Side-chain requirements of a nanobody against an arsenate reductase-like protein

A tryptophan in a helix near the C-terminus marks the site examined here, on the arsenate reductase-like protein of Spirochaeta thermophila. The site also takes in a second helix and a strand with backbone groups available for hydrogen bonding.

Target sequence, possibly one domain of the protein: MVCIWRCEVNIIVYGTRKCRNTQKAIRFFKERRIPVQFFDLTERPFSPGEARKIAQALGNDVIDTESRLYRERLAFMEVSLEELLLEHPGALRTPVVREGTRITAGYVPEVWSSWFS

Starting nanobody, numbered sequentially along the chain: QVQLVESGGGSVQAGGSLRLSCAASGKTLKYATFGWFRQAPGKEREGVAALVARNGRTYYADSVKGRFTVSLDNAKNTVYLQMNSLKPEDTALYYCAAMLGTLLDEIRPSDFDYWGQGTQVTVSA

Backbone model:
């Protein structure tokens, strides 16, 4: 009964194939034999509902302030977090990792480890 | 891993105030979401308030909004629950809890992995 719930995909990794930290996150879960679903933001953006929830939960943590897109362009514009999530994946602190209702931005394996102890 | 120790419980008359403290220690506290939960006899444990350490976002149960305030002293790694205008129905065992990461939705006990031992709050009529 519990295994049925845990054997279903509970981990979604949002990011891009080019993002090194996204690659490392996928590897982190695969090495631990935890099912992971990769959601490539260059192929399909967040839905508006997802973006709204993520913006509310993570706030400015979702912004990669070191990214070229952010530093050279978006930092000078009035862009909402929701718009950034929907339209500008290159400025996001990928990976965004979700386990059910729990969520993180960036490469934080110590947090993910706590979810499966 | 996170260790949590509550203090500040006690007895008070209705209308009074108490401040609960939760001393947190461990690694990765910067990623923590802290929660206060309570359980009255014969009832399920329920969320009272929560605070996200990284961004300061707070959550409150409808029954305590405007009366309770959760806060964090980062220098002391201590989470507080200021409880004002206390009512007899606030009588419960209060728990400090923590999870690592952030929550998309409402606070639920099942999302929290680390728990204190609890501190009793008793509000007399």
């Amino acid at each position: 009964m519990v295994c049925i719930w845990r054997c279903e995909v509970n981990i979604i990794v949002y990011g891009t194939r080019k993002c090194r930290n996204t690659q490392k996150a996928i590897r982190f879960f695969k090495e631990r034999r935890i099912p992971v679903q990769f959601f490539d933001l260059t192929e399909r953006p967040f839905s508006p509902g997802e973006a709204r929830k993520i913006a509310q939960a993570l706030g400015n943590d979702v912004i990669d302030t070191e990214s070229r897109l952010y530093r050279e362009r978006l930092a000078f514009m009035e862009v909402s977090l929701e718009e950034l999530l929907l339209e500008h994946p290159g400025a996001l602190r990928t990976p965004v990792v979700r386990e059910g209702t729990r969520i993180t931005a960036g490469y934080v394996p110590e947090v993910w480890s706590s979810w499966f102890s | 891993q996170v260790q949590l120790v509550e203090s500040g419980g006690g007895s008070v008359q209705a209308g009074g105030s108490l401040r609960l403290s939760c001393a947190a220690s461990g690694k990765t506290l910067k990623y923590a979401t802290f929660g206060w939960f309570r359980q009255a006899p014969g009832k399920e444990r329920e969320g009272v308030a929560a605070l996200v350490a990284r961004n300061g976002r707070t959550y409150y149960a409808d029954s305590v909004k405007g009366r309770f305030t959760v806060s964090l002293d980062n220098a002391k790694n201590t989470v507080y629950l200021q409880m004002n205008s206390l009512k007899p129905e606030d009588t419960a065992l209060y728990y400090c809890a923590a999870m690592l990461g952030t929550l998309l939705d409402e606070i639920r006990p099942s999302d929290f992995d680390y728990w204190g031992q609890g501190t009793q709050v008793t509000v007399s009529a």

In the starting model, CDR3 lies along the target strand around Arg102 and reaches that tryptophan, Trp115. CDR1 meets target Val108, Glu110 and Val111, while CDR2 meets Gln56, Ala57 and Asp61. Every structure, and every judgement of stronger, weaker or unchanged binding, comes from computation rather than measurement. Each variant is made from, and compared with, the best design so far, called the template.

(1) T102P+D111Q alters two CDR3 residues. Binder Thr102 rests against target Ala57 and pairs its backbone with Ile103, while binder Asp111 hydrogen-bonds to target Thr101. The modelled interface deteriorates sharply, and no reliable pose emerges. Proline lacks an amide hydrogen and may disrupt the backbone pairing, although its effect cannot be separated from that of the glutamine.

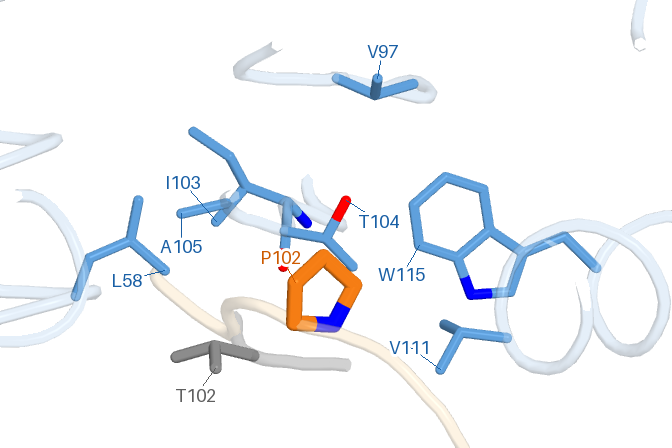
T102P laid onto the template's pose near target Leu58, Ile103 and Thr104, with the old side chain gray, the new one orange and target residues blue. Dashes in these pictures mark polar contacts in a single prediction; the discussion ignores those that don't recur across predictions.

(2) D105S replaces a CDR3 aspartate that forms a salt bridge with target Lys53 and contacts Thr101. The mutation is predicted to be roughly neutral and is not retained. Serine loses the bridge and only grazes Thr101, suggesting that this ion pair contributes little overall.

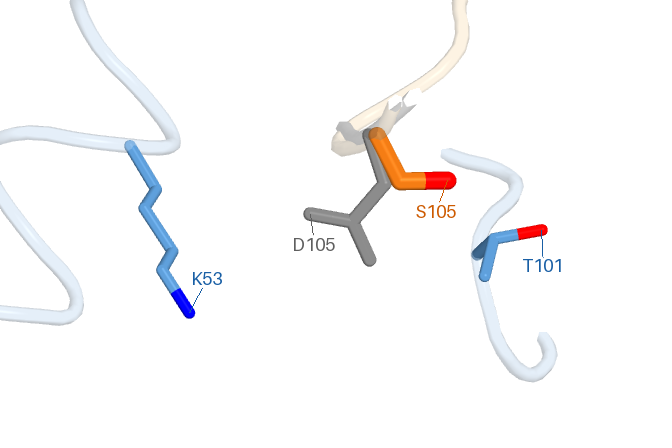
D105S beside target Lys53 and Thr101.

(3) T28Y+T102N changes CDR1 Thr28, which lies against target Glu110, and CDR3 Thr102, the partner of Ala57 and Ile103. The pair is predicted to improve binding and becomes the template. Asn102 keeps the backbone pairing, hydrogen-bonds to the backbone of target Ala57 and contacts Leu58. Tyr28 stays against Glu110, which gains a hydrogen bond from binder Tyr31. The added bonds may outweigh a new close approach of like charges between binder Arg54 and target Arg93, but neither mutation can be credited alone.

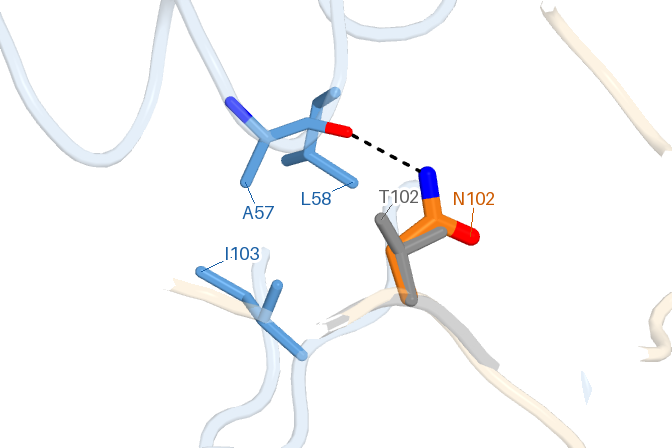
T102N with target Ala57, Leu58 and Ile103.

(4) D111S replaces an aspartate that now hydrogen-bonds to target Thr101, leans on Arg102 and makes a backbone hydrogen bond to it. The modelled interface improves, and the serine is carried forward. It makes the same contacts, so these do not explain the gain. A small neutral group may cost less to desolvate, and binder Arg54 also no longer sits close to target Arg93.

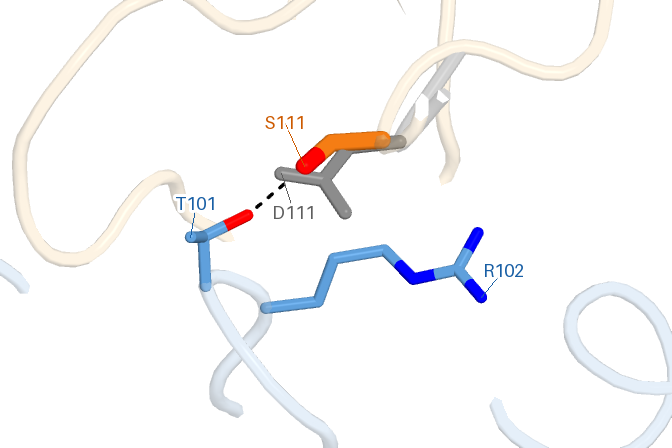
D111S beside target Thr101 and Arg102.

(5) L100Y+R108G acts on CDR3, where Leu100 contacts target Val111 and Ser114 and hydrogen-bonds through its backbone to Trp115, and Arg108 rests on target Thr101. The variant is predicted to be strongly deleterious. Tyr100 keeps the leucine's contacts, but Gly108 makes no lasting contact and binder Ser111 stops packing against target Arg102. Tyrosine's bulk, a loop loosened by glycine, or both could be responsible.

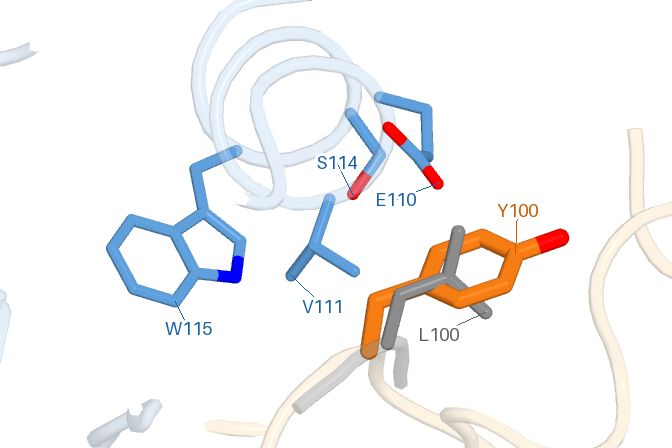
L100Y among target Glu110, Val111, Ser114 and Trp115.

(6) P109A changes a CDR3 proline that has no persistent target contact. Predicted binding is essentially unchanged, and the template stands. Alanine likewise stays clear of the target, and although binder Asn102 loses its packing against Ile103, the proline ring appears dispensable.

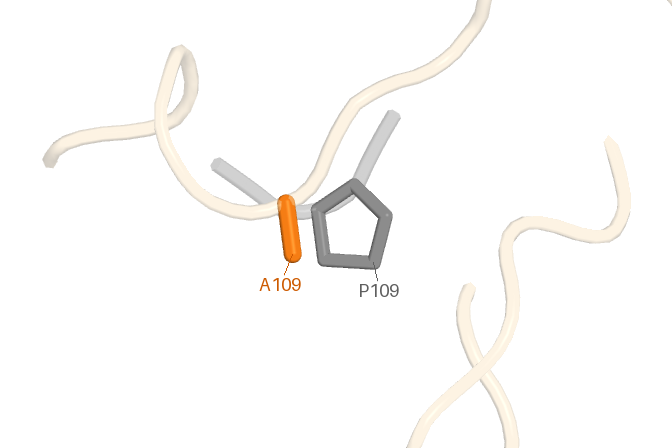
P109A, with no target residue near enough to be drawn.

(7) R54N+L100V replaces CDR2 Arg54, salt-bridged to target Asp61, and the leucine lying against target Val111 and Ser114. Together they are predicted to impair binding severely. Asn54 has no stable partner, Val100 no longer reaches Ser114, and binder Ser111 loses both contacts with target Arg102. Either shorter side chain could account for the decline.

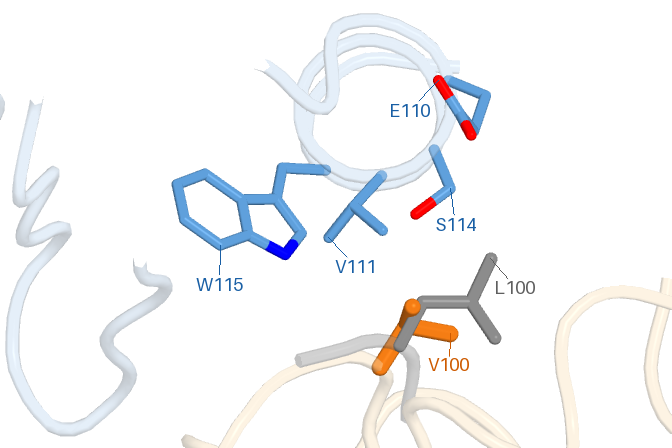
L100V with target Glu110, Val111, Ser114 and Trp115.

(8) N102G removes the binder side chain at the position engaging target Ala57, Leu58 and Ile103. A large deterioration of the modelled interface follows. Only the backbone pairing with Ile103 survives, which suggests that pairing alone is insufficient. Glycine's flexibility may add to the cost.

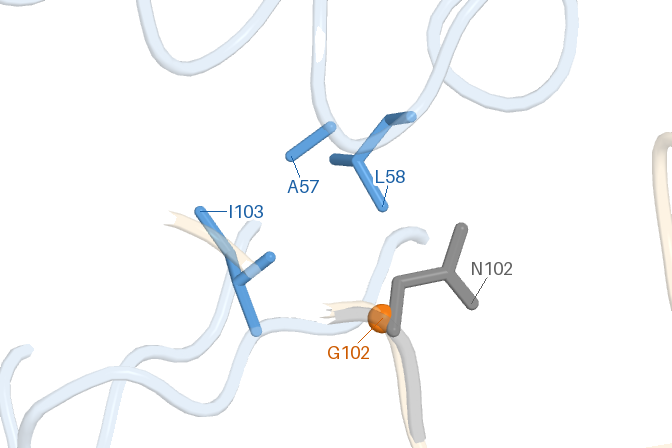
N102G beside target Ala57, Leu58 and Ile103.

(9) L100N puts a polar residue of similar size in place of the leucine contacting target Val111 and Ser114. The mutation is predicted to be highly deleterious. Asn100 gains a hydrogen bond to Ser114 but leaves Val111, while binder Tyr31 parts from Glu110 and binder Ser111 loses its packing on Arg102. The new bond seems a poor exchange for hydrophobic contact with the valine.

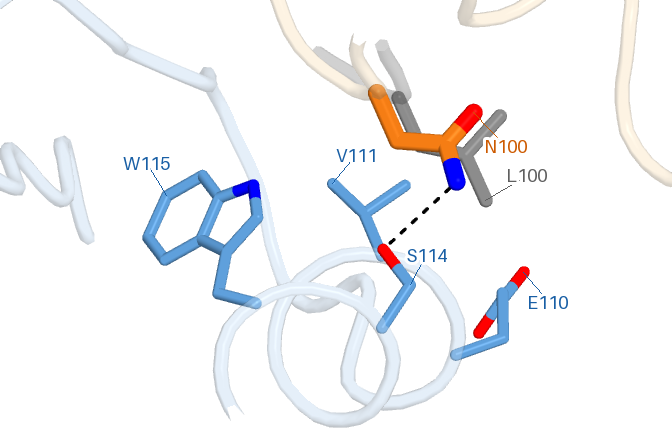
L100N among target Glu110, Val111, Ser114 and Trp115.

(10) S111T+D113F changes two CDR3 neighbours of target Arg102: Ser111, which also bonds to Thr101, and Asp113, the arginine's salt-bridge partner. The modelled interface deteriorates. Thr111 keeps the hydrogen bonds but not the packing, and Phe113 lies against Arg102 and Trp115. These aromatic contacts may not repay the lost charge pairing, though the threonine could also contribute.

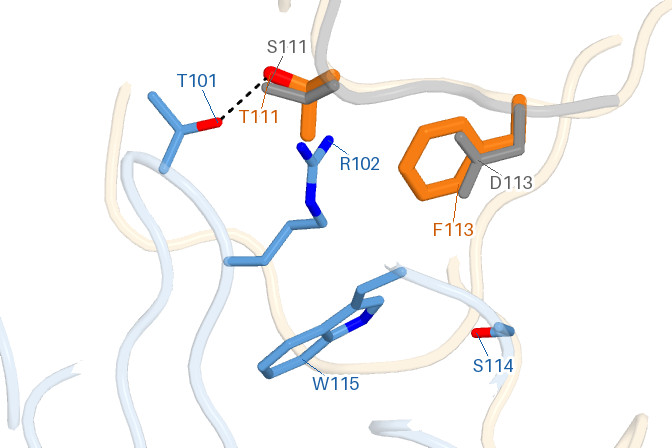
S111T+D113F with target Thr101, Arg102, Ser114 and Trp115.

(11) R57Y+L103Q replaces CDR2 Arg57, which contacts target Gln56 and bonds to its backbone, and CDR3 Leu103, which only brushes Ala57 and Thr101. The combination is predicted to impair binding greatly. Tyr57 retains the contact without the bond, yet Gln103 gains hydrogen bonds to Thr101, and binder Asn55 gains one to the backbone of target Leu58. The contacts do not readily explain so large a loss.

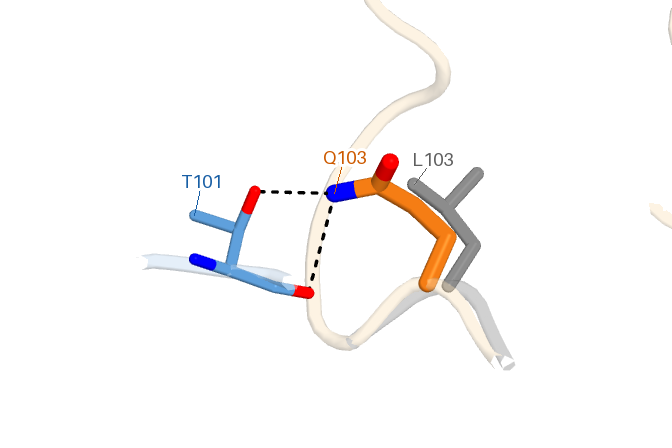
L103Q beside target Thr101.

(12) G101F adds a large ring at a CDR3 glycine in glancing contact with target Ile103, Thr104 and Val111. The predicted effect is severely deleterious, and the nanobody can no longer be placed with confidence. There is probably no room for the ring, or the loop may need a conformation that favors glycine.

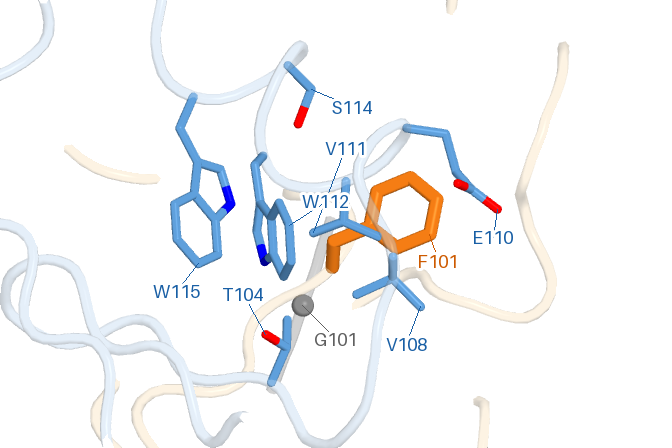
G101F laid onto the template's pose near target Thr104, Val111, Trp112 and Trp115.

(13) M99F+R108K alters CDR3 Met99, which lies against target Arg102, and Arg108, which lies against Thr101. The variant is predicted to be beneficial and becomes the template. Both new residues keep the same partners. An aromatic face may suit the flat guanidinium group of Arg102, but this variant does not separate the two mutations.

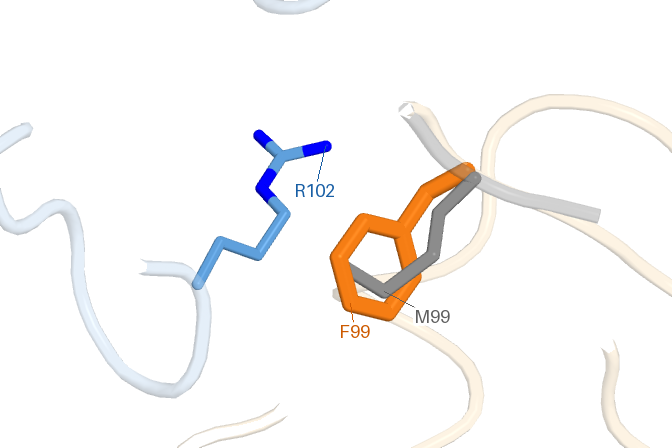
M99F beside target Arg102.

(14) F99L exchanges that ring on target Arg102 for a branched aliphatic side chain. The modelled interface deteriorates markedly, although leucine still touches the arginine. Since methionine and leucine are also hydrophobic, the preference for phenylalanine plausibly reflects its shape or a cation–π interaction.

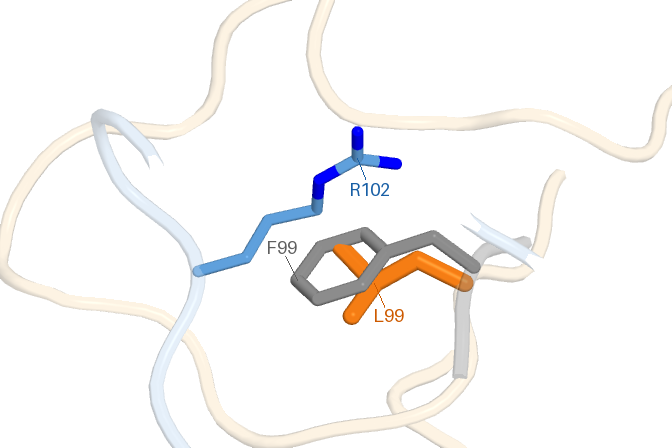
F99L beside target Arg102.

(15) R54Y+N102Y replaces the arginine paired with target Asp61 and the asparagine engaging Ala57, Leu58 and Ile103. The mutations are predicted to impair binding. Both tyrosines contact Asp61, and Tyr102 hydrogen-bonds to it while retaining Leu58 and Ile103. These gains apparently fail to offset losing the salt bridge and the bond to Ala57.

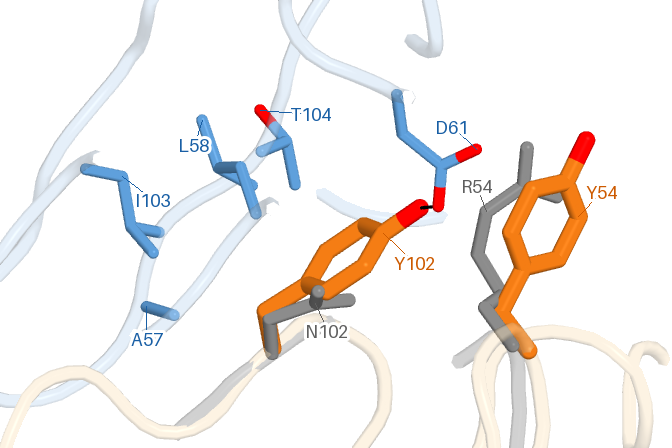
R54Y+N102Y with target Ala57, Leu58, Asp61, Ile103 and Thr104.

The best design overall is variant 13, which carries T28Y+M99F+T102N+R108K+D111S. Its interface is modelled with confidence, and it is predicted to bind far better than the starting nanobody.

Final sequence: QVQLVESGGGSVQAGGSLRLSCAASGKYLKYATFGWFRQAPGKEREGVAALVARNGRTYYADSVKGRFTVSLDNAKNTVYLQMNSLKPEDTALYYCAAFLGNLLDEIKPSSFDYWGQGTQVTVSA

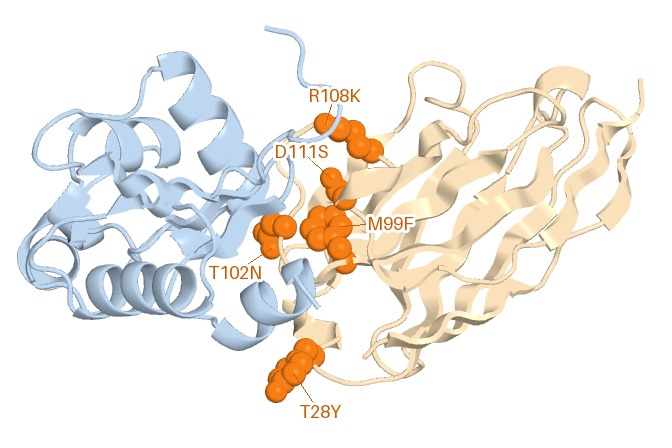
The final complex, with the target pale blue, the binder pale orange and side chains that differ from the start as orange spheres.

For this target, the predictions favor a CDR3 whose backbone pairs with target Ile103 and Thr101 through binder positions 102 and 104, with Leu104 nestled against target Ile54 and its neighbours. Single mutations support an aromatic residue at binder position 99, hydrophobic leucine at 100, glycine at 101, asparagine reaching the Ala57 helix at 102, and a small neutral hydrogen-bonding residue at 111. The salt bridges of binder Arg54 and Asp113 appear worth keeping, though this evidence, like that for Tyr28 and Lys108, comes only from paired mutations. Binder positions 105 and 109 tolerate the smaller residues tried. The predictions disfavor bulk at 101, a polar residue at 100, leucine at 99, and glycine or probably proline at 102, and they caution against trading established contacts for additional hydrogen bonds.